The target was the F5/8 type C domain of human Contactin-associated protein 1.

Target sequence: CDEELVGPLYARSLGASSYYSLLTAPRFARLHGISGWSPRIGDPNPWLQIDLMKKHRIRAVATQGSFNSWDWVTRYMLLYGDRVDSWTPFYQRGHNSTFFGNVNESAVVRHDLHFHFTARYIRIVPLAWNPRGKIGLRLGLYGC

Starting antibody Fv, numbered sequentially along each chain: VH: QVQLQESGPGLVKPSETLSLTCTVSGFSISRNLWHWVRQAPGKGLEWLGVILSEGATEYNTPFTSRLTISVDTSKNQFSLKLSSVTAADTAVYYCARLGSRGNTHWGQGTLVTVSS VL: EIVLTQSPDFQSVTPKEKVTITCRASQSVEFHLHWYQQKPDQSPKLLIKHSSTLDSGIPSRFSGSGSGTDFTLTINSLEAEDAATYYCQQDYIFPFTFGQGTKLEIK

This is the structural model for those sequences.
């Protein structure tokens, strides 16, 4: 139960609150891809959404910044659910909803979840990012 | 050791299509963003547009109806076509890799003159 | 579109003097501002990336500073080889734009 679930998805399964340009649309938010996802400048509530098409057990999350850029997320939280209008925040042990993200554009930072969850939809919500750059994100989800 | 080289006709007639190719050597085109920039004689630099090696593009606003940028990964090349040219399109055209973190690379530039 | 306005347009300078070129953006570009040098009949050469980071191989007499809307390129002790036109460029918002250029000449 450690299959990377985002890479094989069709582009229509990756959505977002907004995107900065056609070059940074949600479909580019796959681990190890070129570019990445960036929201539009000034998006007050940015999020990237993954529709896994059916329920999956999620055991880990991983992030990169955007390829060859100054754009990476340094802190984020996860939301999950089985419907796009009903979201549950993920908490690690000790009620911590915040994940430490990236410190550069290229490294993969993986978090094994303290508690696995089962869901069809996952949102990643950037909370902080490189102060000298933008939100830039490539995402992996691991499970079965 | 990455090199970019522009090629194409140096003279184009008004109303016709300006067509240039950039050949990339020493690096694979398939994992980057590739730009076109031009400079009219005695004038400043003007960004024309960019292509991601998978085909997504962004164009500068005045050129959206006339400009097409394309990529041919099998030849390690990307290209520019600018339709309906006038004398105002006379410029040195540069292909470039413009990275904010990676090394930048510019072609040597090629002068294209639009004249009867 | 973000307009970049450089100052001055032209400056004649004595070797060894300090030179300051400014670039003002019509709206914030945060740190997404770069500086290029272009000598006659040559391609532009990147000097400073991301407001203040010196590109590889660029002499330490060049420096950059600023964020938001106001940026500065400084040459602390001008050399004769620094006679060129200098451009700022932003990559914060499409379309990417350049300043109009600043031409430096040696007296």
């Amino acid at each position: 139960c450690d299959e990377e679930l985002v890479g094989p998805l069709y582009a229509r399964s990756l959505g977002a609150s907004s995107y900065y340009s056609l070059l940074t649309a949600p479909r580019f938010a796959r681990l190890h891809g070129i570019s990445g996802w960036s929201p539009r400048i000034g998006d007050p509530n940015p999020w990237l959404q993954i529709d896994l098409m059916k329920k999956h057990r999620i055991r880990a999350v991983a992030t990169q910044g955007s390829f060859n850029s100054w754009d990476w997320v340094t802190r984020y939280m996860l939301l999950y659910g089985d419907r796009v209008d009903s979201w549950t925040p993920f908490y690690q042990r000790g009620h911590n909803s915040t994940f430490f993200g990236n410190v550069n554009e290229s490294a993969v930072v993986r978090h094994d979840l303290h508690f696995h969850f089962t869901a069809r939809y996952i949102r990643i919500v950037p909370l902080a990012w490189n102060p000298r750059g933008k939100i830039g994100l490539r995402l992996g989800l691991y499970g079965c | 050791q990455v090199q970019l080289q522009e090629s194409g006709p140096g003279l184009v007639k008004p109303s016709e299509t300006l067509s240039l190719t950039c050949t990339v050597s020493g690096f694979s085109i398939s994992r980057n963003l590739w730009h076109w920039v031009r400079q009219a004689p005695g004038k400043g630099l003007e960004w024309l547009g960019v292509i991601l090696s998978e085909g997504a593009t962004e164009y500068n606003t005045p050129f959206t109806s006339r400009l097409t940028i394309s990529v041919d990964t099998s030849k390690n090349q990307f290209s520019l076509k600018l339709s309906s040219v006038t004398a105002a399109d006379t410029a040195v055209y540069y292909c470039a890799r413009l990275g904010s973190r990676g090394n930048t690379h510019w072609g040597q530039g090629t002068l294209v003159t639009v004249s009867s | 579109e973000i307009v970049l306005t450089q100052s001055p347009d032209f400056q004649s300078v004595t070797p060894k003097e300090k030179v300051t070129i400014t670039c003002r953006a019509s709206q914030s570009v945060e740190f997404h501002l770069h500086w290029y040098q272009q000598k006659p009949d040559q391609s532009p050469k990147l000097l400073i990336k991301h407001s203040s980071t010196l590109d590889s191989g660029i002499p330490s007499r060049f420096s950059g500073s600023g964020s938001g809307t106001d940026f500065t390129l400084t040459i602390n002790s001008l050399e004769a080889e620094d006679a060129a036109t200098y451009y700022c460029q932003q990559d914060y918002i499409f379309p990417f734009t350049f300043g109009q250029g600043t031409k430096l000449e040696i007296k």

All structures and changes in binding described here were predicted by computation, not observed experimentally.

## Variant 1

Light H32Y, in CDR-L1, was predicted to bind far better than the starting design and became the template for further replacements. Histidine had only rested against target G133. Tyrosine kept that contact, reached target K134, and formed hydrogen bonds with target D71 and the K134 backbone. Its longer, hydroxyl-tipped side chain probably engaged partners beyond the reach of histidine, outweighing hydrogen bonds lost on the heavy chain.

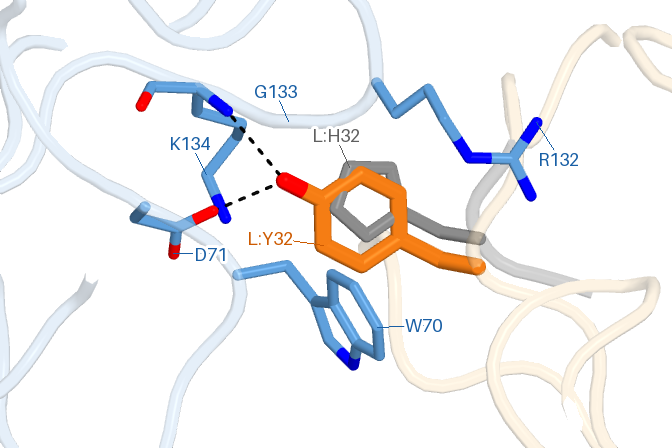
Light H32Y, with the old side chain gray, the new one orange, and target D71, G133 and K134 blue. Each close-up shows one of several predicted models, with close polar atoms joined by dashes; only those that persist from model to model count as bonds in the text.

## Variant 2

Heavy L52V (CDR-H2) with light F31W/H50N (CDR-L1 and CDR-L2) ranked far worse than the template. The shorter valine no longer touched target S35, and asparagine lost one of histidine's hydrogen bonds to target R132. Tryptophan lay against R132 as phenylalanine had. Either loss could have contributed, but the effects were not separated.

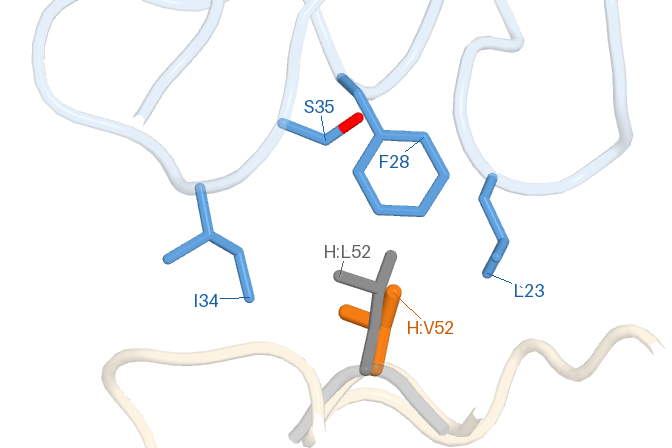
Heavy L52V beside target L23, F28, I34 and S35.

## Variant 3

Heavy R31Y/R101H (CDR-H1 and CDR-H3) with light Y92W (CDR-L3) probably ranked worse and was not kept. At heavy 101, a salt bridge to target E105 gave way to a hydrogen bond, as expected for a mostly uncharged histidine. Light W92 lost contact with target K134. New packing between heavy Y31 and target I34 apparently did not compensate.

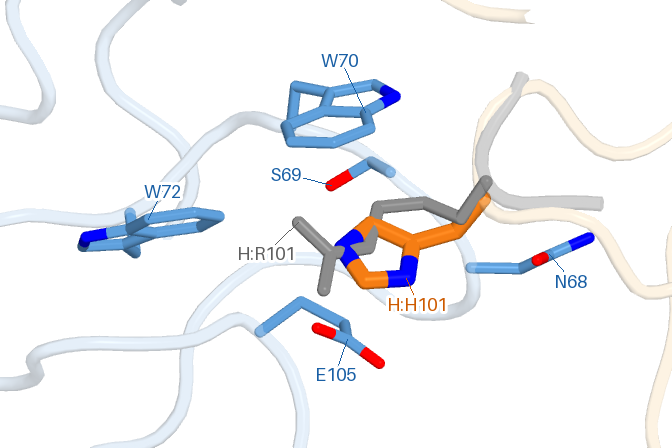
Heavy R101H with target N68, S69, W70 and E105.

## Variant 4

On its own, heavy G99D in CDR-H3 was predicted to be harmful. Glycine had scarcely reached target N68, whereas aspartate touched it and formed a hydrogen bond. Elsewhere, contacts shifted both ways, and light S52 lost its hydrogen bond to target R132. The local gain did not explain the result; the loop may have needed glycine's flexibility.

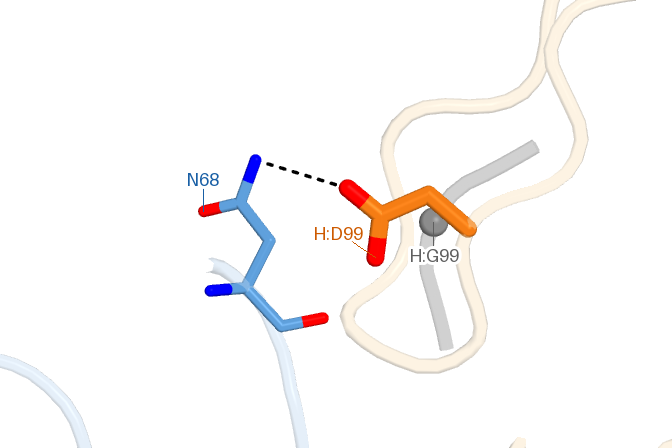
Heavy G99D next to target N68.

## Variant 5

Light Y92L in CDR-L3 was predicted to bind worse. Leucine preserved the backbone hydrogen bond to target Y20 and sat against Y20 and I41, but neither it nor light Y32 packed against target K134 any longer. Tyrosine at light 92 thus seemed to help enclose that lysine's side chain.

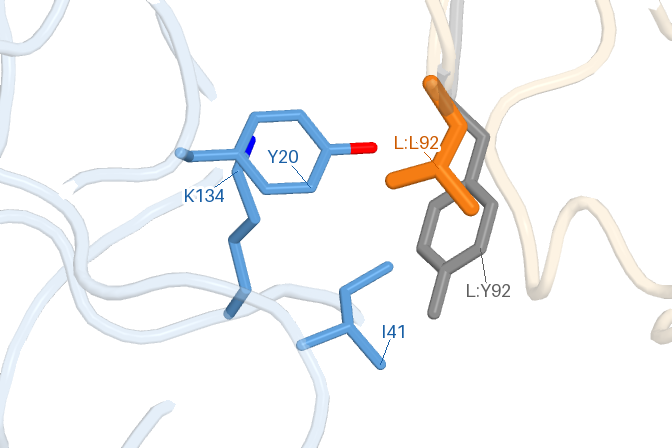
Light Y92L among target Y20, I41 and K134.

## Variant 6

Light F31W/Y32D/Y92F, spanning CDR-L1 and CDR-L3, ranked far worse. Tryptophan maintained contact with target R132, but the short aspartate lost every stable interaction of light Y32, and its charge was presumably unwelcome near target D71. Light F92 retained only its backbone hydrogen bond to target Y20, leaving I41 and K134. Removing both tyrosines probably dismantled this patch.

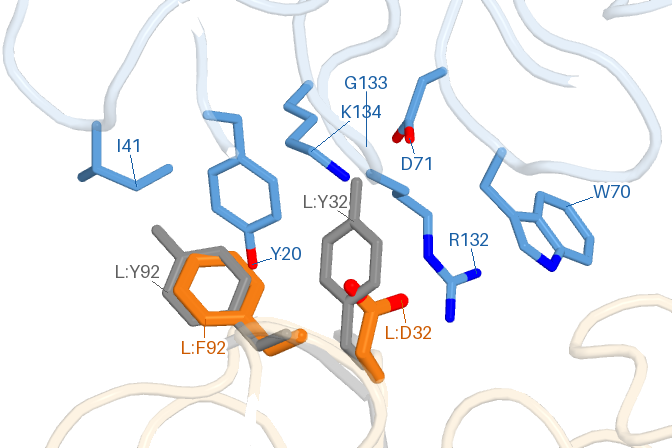
Light Y92F and Y32D with target Y20, I41, D71 and K134.

## Variant 7

Heavy L52I with light F31H/T53I was predicted to bind better and became the template. In CDR-L1, histidine added a hydrogen bond to target R132 that phenylalanine could not make. In CDR-L2, isoleucine placed a nonpolar surface against target W70, which threonine had only grazed, and light S51 also bonded to R132. Heavy I52 gave up target S35 but held the hydrophobic patch of L23, F28 and I34.

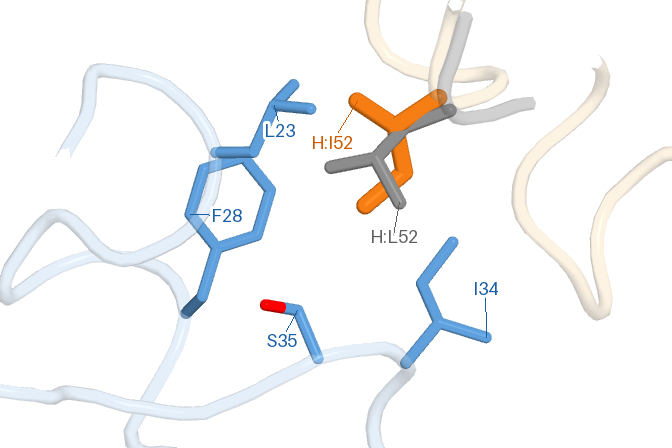
Heavy L52I with target L23, F28, I34 and S35.

## Variant 8

Heavy G102D in CDR-H3 ranked about the same, leaving the template unchanged. Where glycine had made no lasting contact, aspartate touched target N68 and bonded to it through its own backbone. It also brought negative charge near target E105, which may have offset the gain.

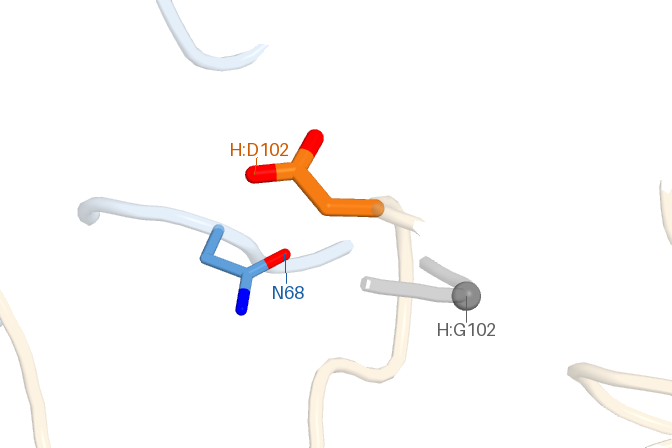
Heavy G102D beside target N68.

## Variant 9

The reversion heavy I52L was predicted to be harmless, but offered no advantage and was not kept. Leucine regained target S35 while covering the same hydrophobic patch. Since either isomer served, the improvement in variant 7 most likely came from the light-chain pair.

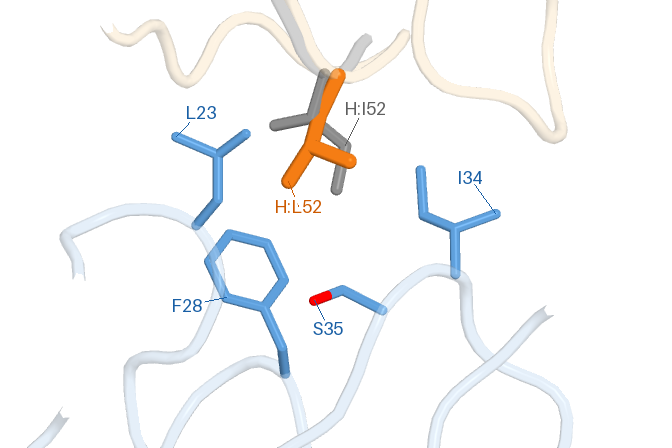
Heavy I52L with target L23, F28, I34 and S35.

## Variant 10

Far worse binding was predicted for heavy N103F (CDR-H3) with light H31E/I93L (CDR-L1 and CDR-L3). Phenylalanine found no stable partner where asparagine had brushed target N68. Glutamate exchanged histidine's packing and hydrogen bond with target R132 for a salt bridge, and light 93 shifted its packing from target I41 to Y20. The backbone hydrogen bond of heavy S100 moved from target W70 to N68, suggesting a disturbed CDR-H3.

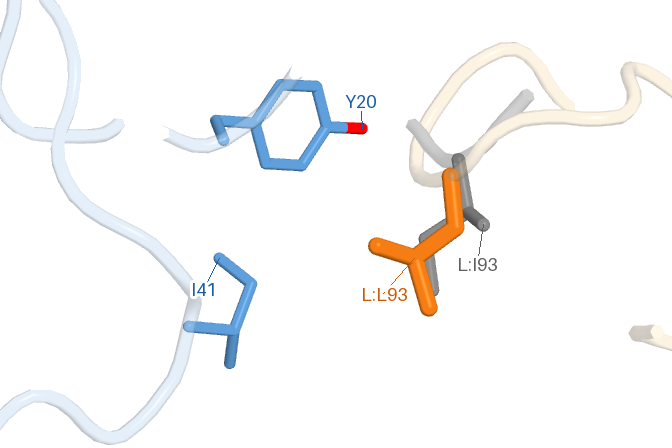
Light I93L near target Y20 and I41.

## Variant 11

Heavy E54W/R101K (CDR-H2 and CDR-H3) with light F94W (CDR-L3) ranked far worse. Lysine kept the salt bridge to target E105 but lost arginine's hydrogen bond to the target S69 backbone. Both tryptophans gained contacts, heavy W54 with target I34 and light W94 with target Y20, while light Y32 lost its packing against target K134. These changes did not readily explain so large a decline, though the added bulk may have strained the fit.

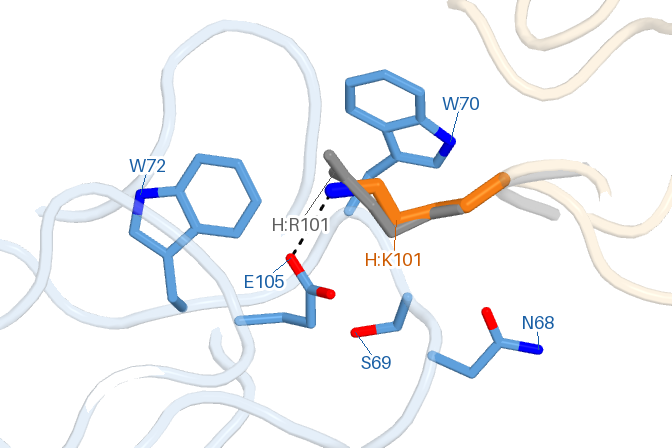
Heavy R101K with target N68, S69, W70 and E105.

## Variant 12

Heavy N32H/A56V (CDR-H1 and CDR-H2) with light E30N (CDR-L1) ranked slightly better and was adopted as the template. All three original residues had made only marginal contact. Histidine now met target F67 and hydrogen-bonded to N68, while valine reached the nonpolar target L22 and L23. Light N30 stayed peripheral. Losses elsewhere, including the bond from light S51 to target R132, may have limited the gain.

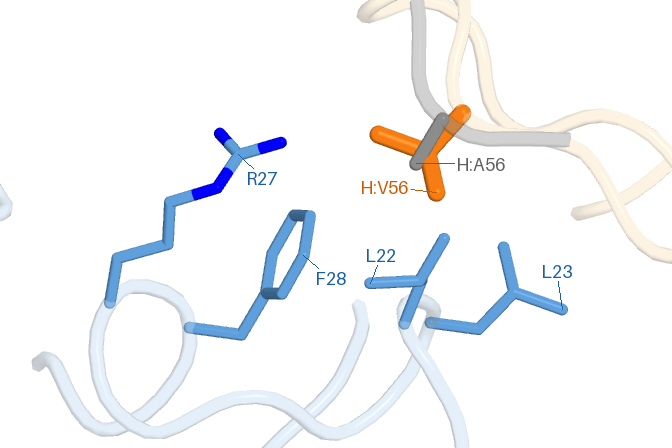
Heavy A56V beside target L22, L23, R27 and F28.

## Variant 13

Together, heavy E54L/S100L (CDR-H2 and CDR-H3) and light H31E were predicted to be harmful. The leucines added packing against target F28 and W70, respectively, and glutamate formed a salt bridge with target R132. However, heavy H32 lost its hydrogen bond to target N68, and light Y92 no longer lay against target K134. Both variants carrying light E31 had ranked lower, although neither isolated it.

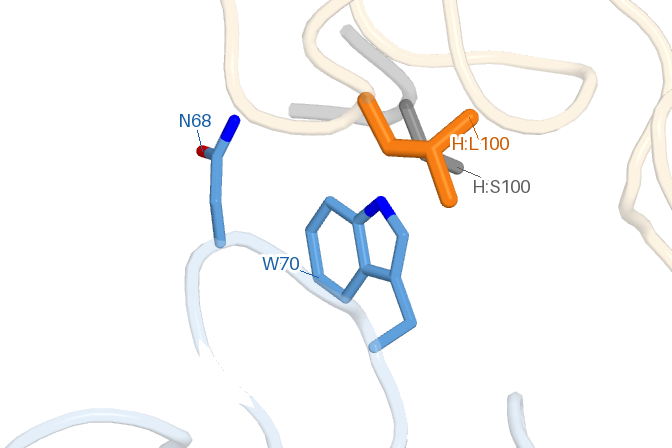
Heavy S100L near target N68 and W70.

## Variant 14

Heavy L33F/G102D (CDR-H1 and CDR-H3) with light F96Y (CDR-L3) was predicted to bind better and was retained. Leucine had touched target L23, whereas the larger aromatic ring settled against target I34, S35 and F67. Heavy D102 again bonded through its backbone to target N68, and light 96 made no stable contact before or after. Because G102D alone had been neutral on an earlier template, phenylalanine was a plausible but unproven source of the gain.

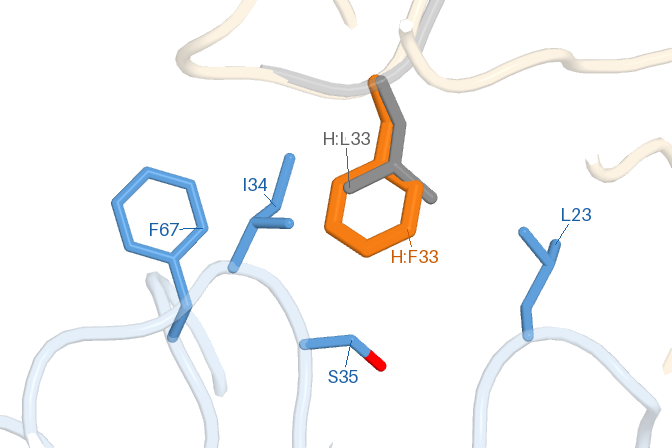
Heavy L33F among target L23, I34, S35 and F67.

## The resulting design and the target's preferences

Variant 14 was the best design overall, ranking far better than the start with a confidently predicted interface. It carried heavy N32H/L33F/L52I/A56V/G102D and light E30N/F31H/H32Y/T53I/F96Y.

Final sequence: VH: QVQLQESGPGLVKPSETLSLTCTVSGFSISRHFWHWVRQAPGKGLEWLGVIISEGVTEYNTPFTSRLTISVDTSKNQFSLKLSSVTAADTAVYYCARLGSRDNTHWGQGTLVTVSS VL: EIVLTQSPDFQSVTPKEKVTITCRASQSVNHYLHWYQQKPDQSPKLLIKHSSILDSGIPSRFSGSGSGTDFTLTINSLEAEDAATYYCQQDYIFPYTFGQGTKLEIK

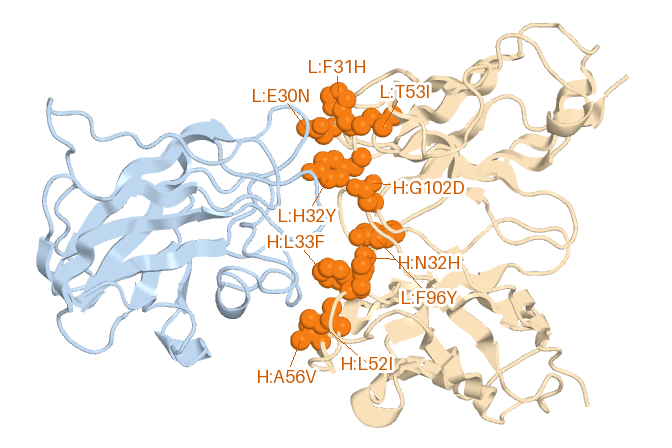
The final complex, with the target pale blue, the binder pale orange and side chains that differ from the start as orange spheres.

The predictions most clearly favored tyrosine at light 32, bonding to target D71 and the K134 backbone, with a second tyrosine at light 92 against target I41 and K134. Around target R132, the better designs offered hydrogen-bonding histidines at light 31 and 50, with isoleucine at light 53 on the nearby target W70.

On the heavy chain, they favored arginine at 101, lying along target N68 to W70 and pairing with E105. The target's hydrophobic surface of L22, L23, F28, I34 and F67 was best matched by leucine or isoleucine at heavy 52, valine at 56 and phenylalanine at 33, with histidine at heavy 32 linking target F67 and N68. Most of these preferences came from combined replacements and were correspondingly less certain.

The predictions disfavored aspartate at heavy 99 and leucine at light 92, as well as combinations that put acidic residues at light 31 or 32, replaced heavy R101, or added large nonpolar side chains at heavy 54 or 103. Extra contacts generally did not improve predicted binding when the existing packing around target K134 was lost.